# Side-chain swaps in a minibinder against RlpA

The target is the bacterial endolytic peptidoglycan transglycosylase RlpA.

Target sequence: MKRLLSACALLSLLAGCASQDIDPRGYDKSGTASYYGAKHQGKRTASGERFNQHGLTAAHRGLPFGTRVKVTNLGNDKTVVVRINDRGPHTRGRLIDVSREAAERLGMLRSGTARVRVQALNN

Starting binder: SERERAFERARRASERALRRYLRLAREEGDEEDVLVARLVREEVESPDESLRERARDAFIEIAEEDPDPELRRLAREARRAFDEYLAQ

Computed backbone of the complex, before any changes:
């Protein structure tokens, strides 16, 4: 028991702080999406992973890192699946910031923002 | 010390901004906005300077984009106080 508790604590430290994460099971929320500018290319995300604007990733305010979500652009019905690897956005009412590649697939590069539905996948 | 005084000024400025943020978030019923405010508060209070830098960056974002003019003003004040602290 003591060794198991110590191992869990060490793994939590290595994976970062497991603070007040949102339960991904059944997560389904609509809101405003934006996307990362090119100036973020190569910078470390909150997960420690480097941002690659050509990857299919996103920042979310509380979903656990590694969560896969389906993002649907409610204006054109385009979808993309992204993996959460960063924290943010911090502006009130913003739901998710996607990579440039994801924004391209969602048809939102010109607008810069879109109304989206974000649904966590359980696989 | 001057570093400790600068941090206390940054902490107080952050609390003014975050109290406004929380009030607005609660009025609109957005639980994820409440979570964000609590996360930023934890980053400010952390002894880890990299987390404090993330808190400063959050105030930059709020100051640039939030629709509430008073929250933008308070976030700019928090950002400036953090700039001073981090320069120590």
């Amino acid at each position: 028991m003591k060794r198991l508790l110590s191992a869990c604590a060490l793994l939590s430290l290595l994976a970062g702080c497991a603070s007040q994460d949102i339960d991904p099971r059944g997560y389904d929320k609509s809101g405003t999406a934006s996307y990362y500018g090119a100036k973020h290319q190569g910078k470390r995300t909150a997960s420690g992973e480097r941002f690659n604007q050509h990857g299919l990733t996103a920042a979310h305010r509380g979903l656990p890192f590694g969560t896969r979500v389906k993002v649907t652009n409610l204006g054109n019905d385009k979808t993309v699946v992204v993996r959460i690897n960063d924290r943010g956005p911090h502006t009130r009412g913003r739901l998710i910031d996607v990579s440039r590649e994801a924004a391209e697939r969602l048809g939102m590069l010109r607008s810069g923002t879109a109304r989206v539905r974000v649904q966590a996948l359980n696989n | 010390s001057e570093r400790e005084r600068a941090f206390e000024r940054a902490r107080r400025a952050s609390e003014r901004a975050l109290r406004r943020y929380l009030r607005l978030a609660r009025e609109e019923g957005d639980e994820e906005d409440v979570l964000v405010a609590r996360l930023v508060r934890e980053e400010v209070e952390s002894p880890d300077e990299s987390l404090r830098e993330r808190a400063r960056d959050a105030f930059i974002e709020i100051a640039e984009e939030d629709p509430d003019p008073e929250l933008r003003r308070l976030a700019r004040e928090a950002r400036r106080a953090f700039d001073e602290y981090l320069a120590q």

All structures and binding effects described here are predictions, not experimental findings.

## Trial 1: Leu35→Ile

Swapping Leu35→Ile in the binder's helix 2 leaves predicted binding about the same. Leucine rests against the target's Gln20 and Ile22. Isoleucine reaches only Ile22, but binder Arg38 picks up Gln20, which may compensate. The starting design remains the current lead.

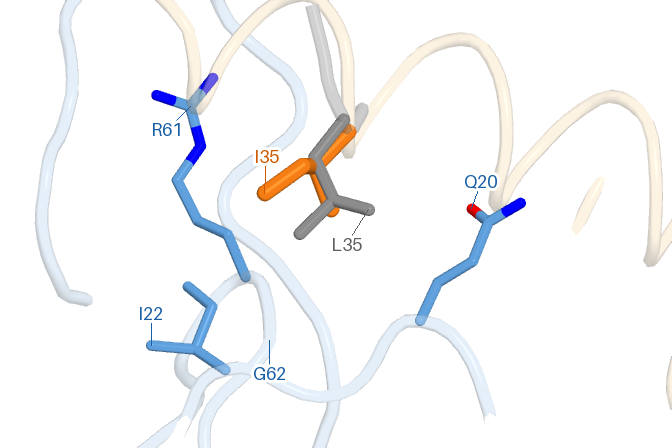
Leu35→Ile, with the old side chain gray, the new one orange, and target Gln20, Ile22, Arg61 and Gly62 blue. The close-ups each come from a single predicted structure, whose polar contacts are dashed; the text counts only contacts that most of the models share.

## Trial 2: Glu61→Ser

Glu61→Ser, in helix 3, is disfavored by the calculation. The glutamate lies against target Pro89 and His90 and hydrogen-bonds to both the backbone and side chain of His90. Serine only grazes that histidine and is probably too short to supply those bonds.

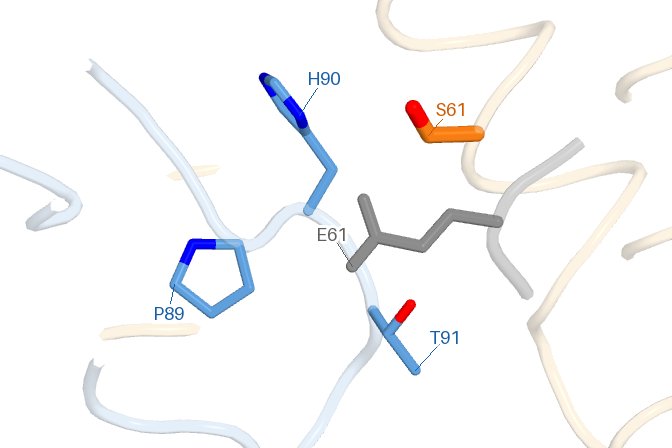
Glu61→Ser beside target Pro89, His90 and Thr91.

## Trial 3: Arg16→Glu and Val36→Tyr

Together, Arg16→Glu in helix 1 and Val36→Tyr in helix 2 are expected to hurt badly. Arg16 has no lasting target contact, whereas Val36 nestles against target Arg61 and His90. The variant cannot be placed reliably on the target. Tyrosine may overcrowd the valine's site, but the charge reversal could also contribute.

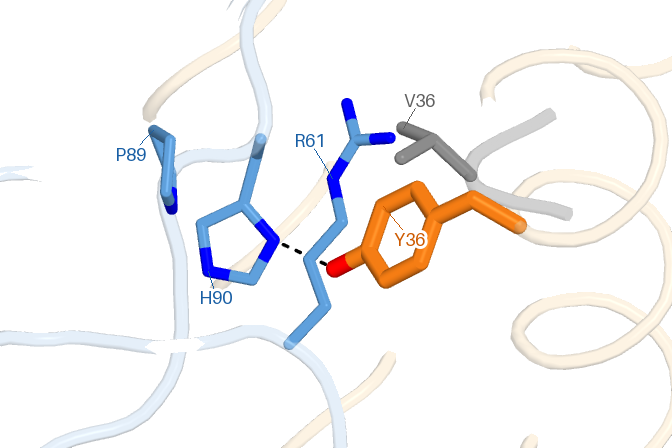
Val36→Tyr with target Arg61, Pro89 and His90.

## Trial 4: Arg54→Tyr and Asp66→Trp

The predicted effect of Arg54→Tyr in helix 3 with Asp66→Trp in the following loop is strongly negative. The binder shifts, and position 54 moves from target Ala46 to His90. Tryptophan touches target Arg92 but cannot reproduce the aspartate's salt bridge. New contacts form along helix 2, yet binder Tyr21 and Leu24 come away from Arg92, and Tyr21 loses its bond to the His90 backbone.

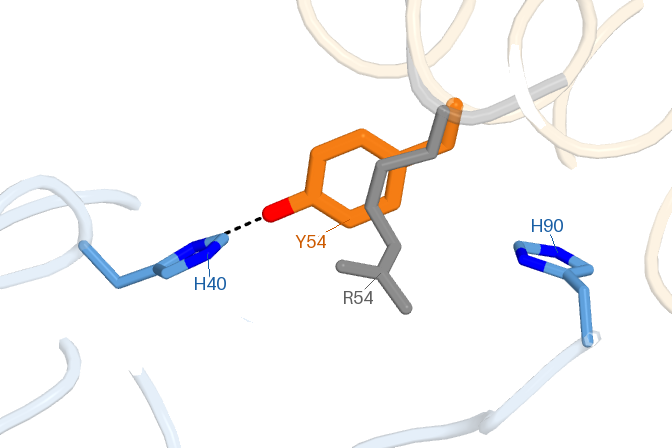
Arg54→Tyr near target His40 and His90, with the old binder superposed on the new pose.

## Trial 5: Leu71→Trp

Leu71→Trp, in helix 4, is computed to be highly unfavorable. The leucine only brushes target Arg92, yet with tryptophan no dependable binding geometry emerges. So slight a contact does not explain this; perhaps the large ring disturbs the binder's own packing.

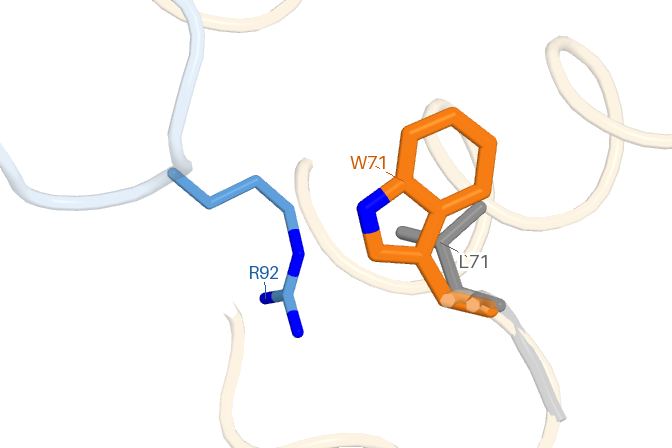
Leu71→Trp near target Arg92, with the variant superposed on the earlier design's pose.

## Trial 6: Glu65→Lys

The calculation is essentially indifferent to Glu65→Lys in helix 3, and the swap is not kept. Lysine stays against target Thr91 without the glutamate's hydrogen bond. Binder Glu61 now bonds to Thr91 instead, possibly offsetting the loss.

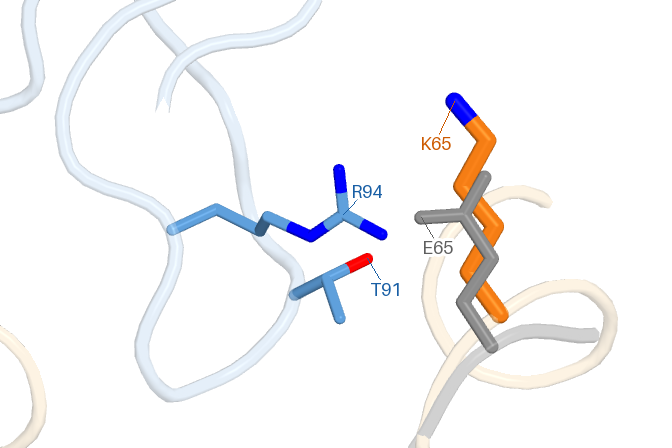
Glu65→Lys beside target Thr91 and Arg94.

## Trial 7: Glu28→Asp and Leu39→Tyr

Glu28→Asp in helix 1 with Leu39→Tyr in helix 2 is favored by the calculation, and this variant becomes the current lead. The shorter acid preserves the salt bridge to target Arg92. Where leucine made no persistent contact, tyrosine lies against target Arg87 and His90 and hydrogen-bonds to the Gly88 backbone. Binder Asp30 and Glu32 also gain salt bridges to target Arg61. The added reach at position 39 is a plausible explanation, though neither swap is tested alone.

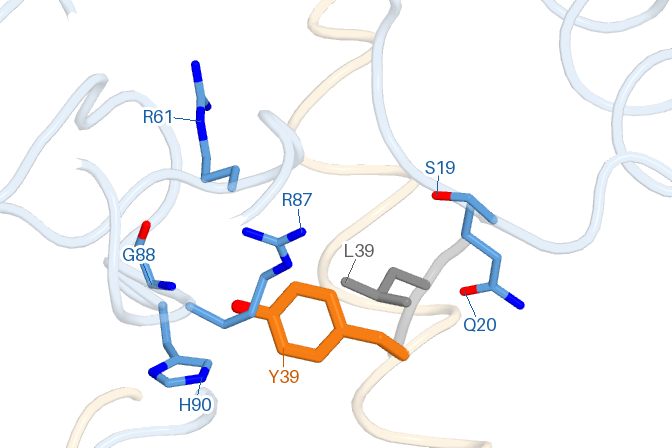
Leu39→Tyr among target Gln20, Arg61, Arg87, Gly88 and His90.

## Trial 8: Asp33→Gln and Leu35→Pro

Against the current lead, the helix 2 swaps Asp33→Gln and Leu35→Pro have a large negative predicted effect. Glutamine still touches target Arg92 but gives up the salt bridge to Arg61 and the hydrogen bond to the Gly93 backbone. Proline loses target Ile22 and, lacking an amide hydrogen, may weaken the helix. Either change could be responsible.

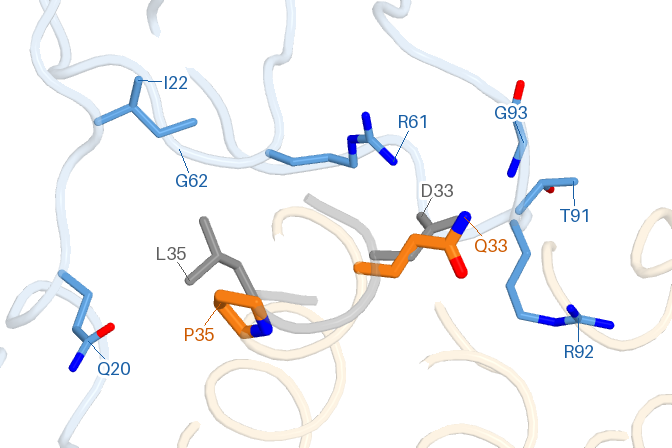
Asp33→Gln and Leu35→Pro with target Ile22, Arg61, Arg92 and Gly93.

## Trial 9: Glu65→Thr

Glu65→Thr is computed to be roughly neutral, so the current lead stands. Threonine keeps both the packing and the hydrogen bond with target Thr91, while binder Tyr39 adds a contact with target Arg61. Taken with the lysine result, this suggests that position 65 need not be acidic in these designs.

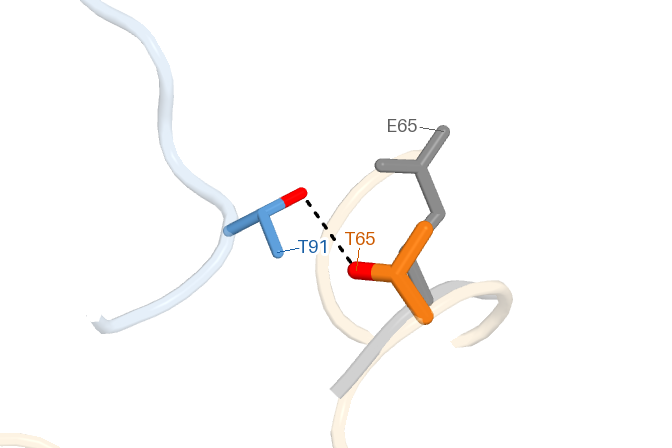
Glu65→Thr next to target Thr91.

## Trial 10: Leu24→Ile and Glu61→Pro

The calculation strongly disfavors Leu24→Ile in helix 1 combined with Glu61→Pro. Isoleucine maintains the contact with target Arg92. Proline, however, loses the hydrogen bond to target His90, merely skims His90 and Thr91, and could distort helix 3. It is the likelier cause, although the pairing leaves that unproven.

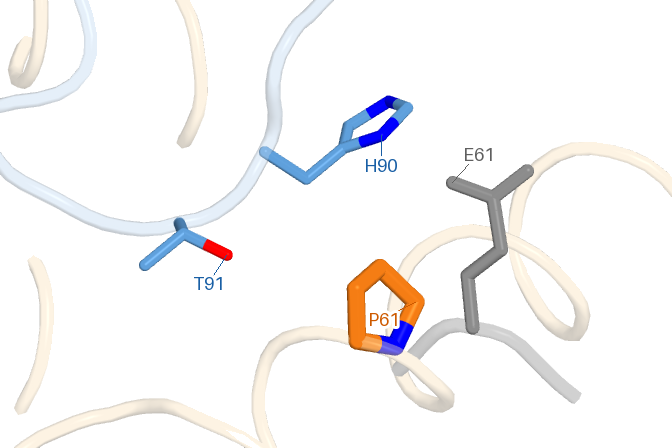
Glu61→Pro beside target His90 and Thr91.

## Trial 11: Tyr39→Arg

Tyr39→Arg is expected to help, and it joins Asp28 in the current lead. Arginine gives up the tyrosine's contacts with target Gly88 and His90 and hydrogen-bonds to the backbone of target Arg61. Binder Tyr21 also gains a bond to Arg61, while Asp30 and Glu32 lose their salt bridges to it. Arg39 stays against target Arg87 despite their like charges. The new hydrogen bonds may outweigh these costs, but the contacts alone do not settle the balance.

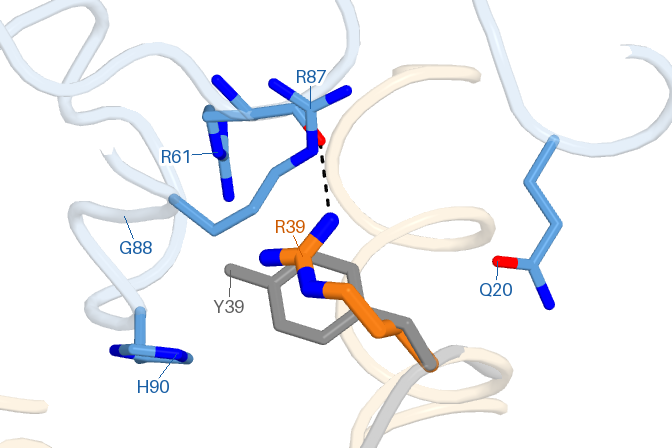
Tyr39→Arg among target Gln20, Arg61, Arg87, Gly88 and His90.

## Trial 12: Glu61→Tyr and Glu65→Trp

Placing Glu61→Tyr and Glu65→Trp on successive turns of helix 3 is computed to be very unfavorable. Tyrosine trades both hydrogen bonds with target His90 for one with His40. Tryptophan still touches target Thr91, but loses the hydrogen bond there and the salt bridge that Glu65 makes to target Arg94 in the current lead. The rings seem poor substitutes for this polar network.

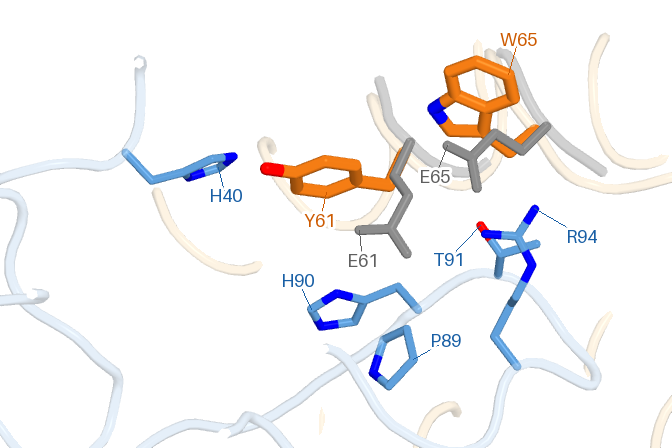
Glu61→Tyr and Glu65→Trp with target His40, His90, Thr91 and Arg94.

## Trial 13: Asp30→Gly and Glu61→Tyr

Asp30→Gly, in the loop between helices 1 and 2, paired with Glu61→Tyr is expected to hurt severely. Glycine removes the salt bridge to target Lys29. Tyrosine leans on target His40 and His90 without the glutamate's hydrogen bonds. The bonds from binder Tyr21 to target Arg61 and from binder Glu32 to target Tyr27 also disappear, so the cost cannot be assigned to one site.

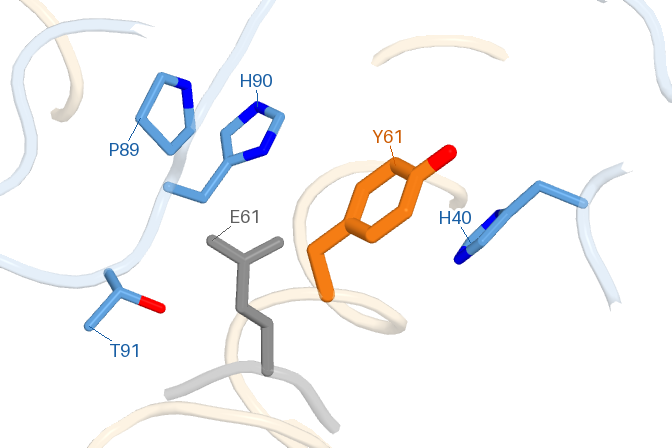
Glu61→Tyr beside target His40, Pro89, His90 and Thr91.

## Trial 14: Asp66→Trp

On its own, Asp66→Trp is heavily disfavored by the calculation. Tryptophan contacts target Thr91 and Arg92 and bonds to the His90 backbone, and binder Asp30 and Glu32 regain their bridges to target Arg61. But the salt bridge from position 66 to Arg92 is gone, and binder Tyr21 loses its hold on target Arg61, His90 and Arg92. Tyr21 also disengages in trial 4, suggesting that the bulky ring displaces it.

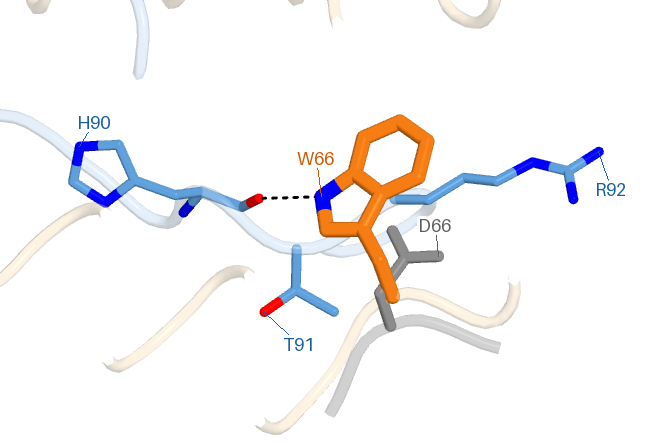
Asp66→Trp against target His90, Thr91 and Arg92.

## Trial 15: Asp30→Ile

For Asp30→Ile, the predicted effect is sharply negative. Isoleucine forfeits the salt bridge to target Lys29 and makes only glancing contact with Gly93. Binder Glu32 loses its bond to target Tyr27 and its packing against Lys29, and binder Tyr21 loses its bond to target Arg61. Similar losses accompany glycine, so the aspartate may help position its neighbors.

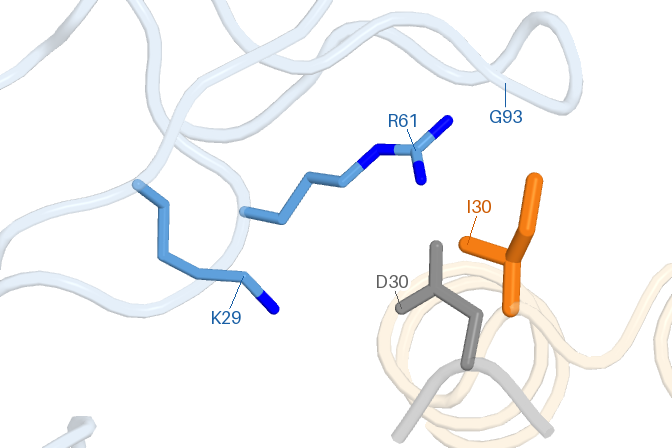
Asp30→Ile near target Lys29, Arg61 and Gly93.

## Trial 16: Leu35→Lys

Leu35→Lys is expected to hurt a great deal. Lysine retains target Ile22 and loses Gln20, but so does the tolerated isoleucine, so these contacts do not explain the difference. A positive charge may be costly beside the nonpolar Ile22 and near target Arg61.

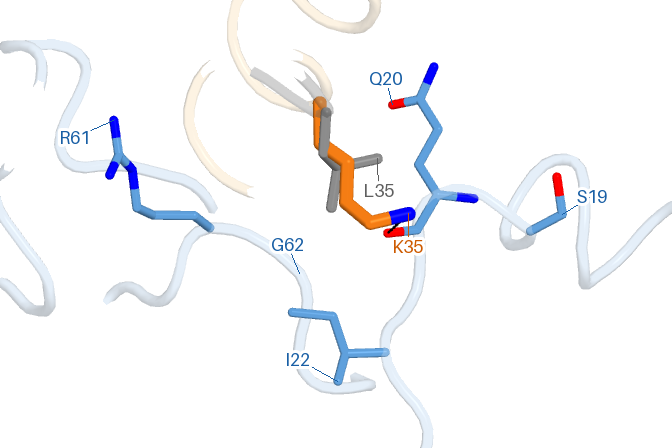
Leu35→Lys with target Gln20, Ile22, Arg61 and Gly62.

## Trial 17: Arg39→Leu and Glu42→Arg

The helix 2 pair Arg39→Leu and Glu42→Arg is computed to be unfavorable. Leucine loses the bond to the target's Arg61 backbone and the contact with Arg87, scarcely reaching Gln20 and Arg61. Arg42 preserves the glutamate's hydrogen bond to target Gln20 and adds packing. This fits a preference for a long, polar residue at position 39, though the charge reversal at 42 may also matter.

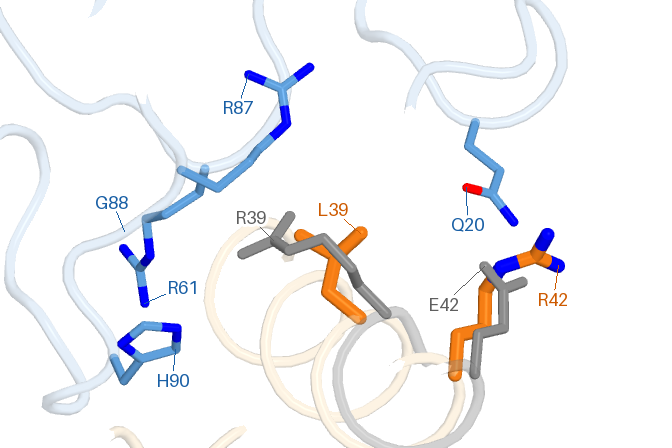
Arg39→Leu and Glu42→Arg with target Gln20, Arg61 and Arg87.

## The final design and what RlpA asks of a binder

The best design comes from trial 11 and differs from the start by Glu28→Asp and Leu39→Arg. The calculation strongly favors it over the starting binder and models its interface with confidence.

Final binder: SERERAFERARRASERALRRYLRLAREDGDEEDVLVARRVREEVESPDESLRERARDAFIEIAEEDPDPELRRLAREARRAFDEYLAQ

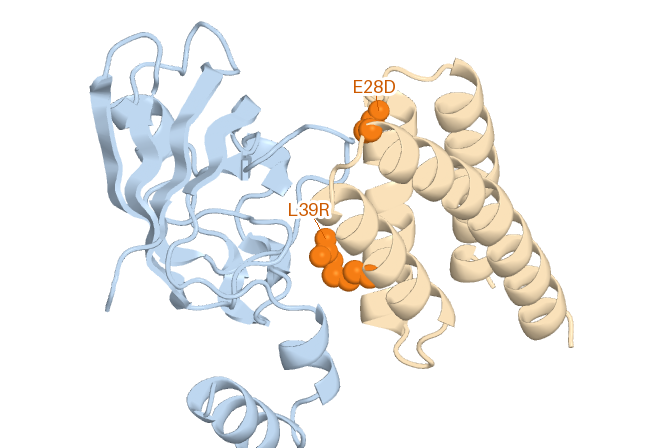
The final complex, with the target pale blue, the binder pale orange, and the changed side chains Asp28 and Arg39 as orange spheres.

The predictions favor a binder that meets the target's basic residues with acids: Asp30 and Glu32 at Lys29, Asp33 at Arg61, and Asp28 and Asp66 at Arg92. They also favor hydrogen bonds from binder Glu61 and Tyr21 to target His90, around which binder Val36, Ala58 and Ile62 pack. Single swaps most directly support keeping Asp30, Glu61 and Asp66.

At binder position 35, an aliphatic side chain against target Ile22 is preferred. Position 39 appears to want a long hydrogen-bond donor that reaches the target backbone, with arginine computed to be the best of those tried. Position 65 is more permissive, accepting lysine or threonine beside target Thr91.

The predictions argue against tryptophan at 66 or 71 and lysine at 35. Prolines in the interface helices and aromatic rings at 36, 61 or 65 also look risky, though they appear only in paired swaps. Added contacts are not expected to help much when they come at the cost of the polar network around the target's His90 and Arg92.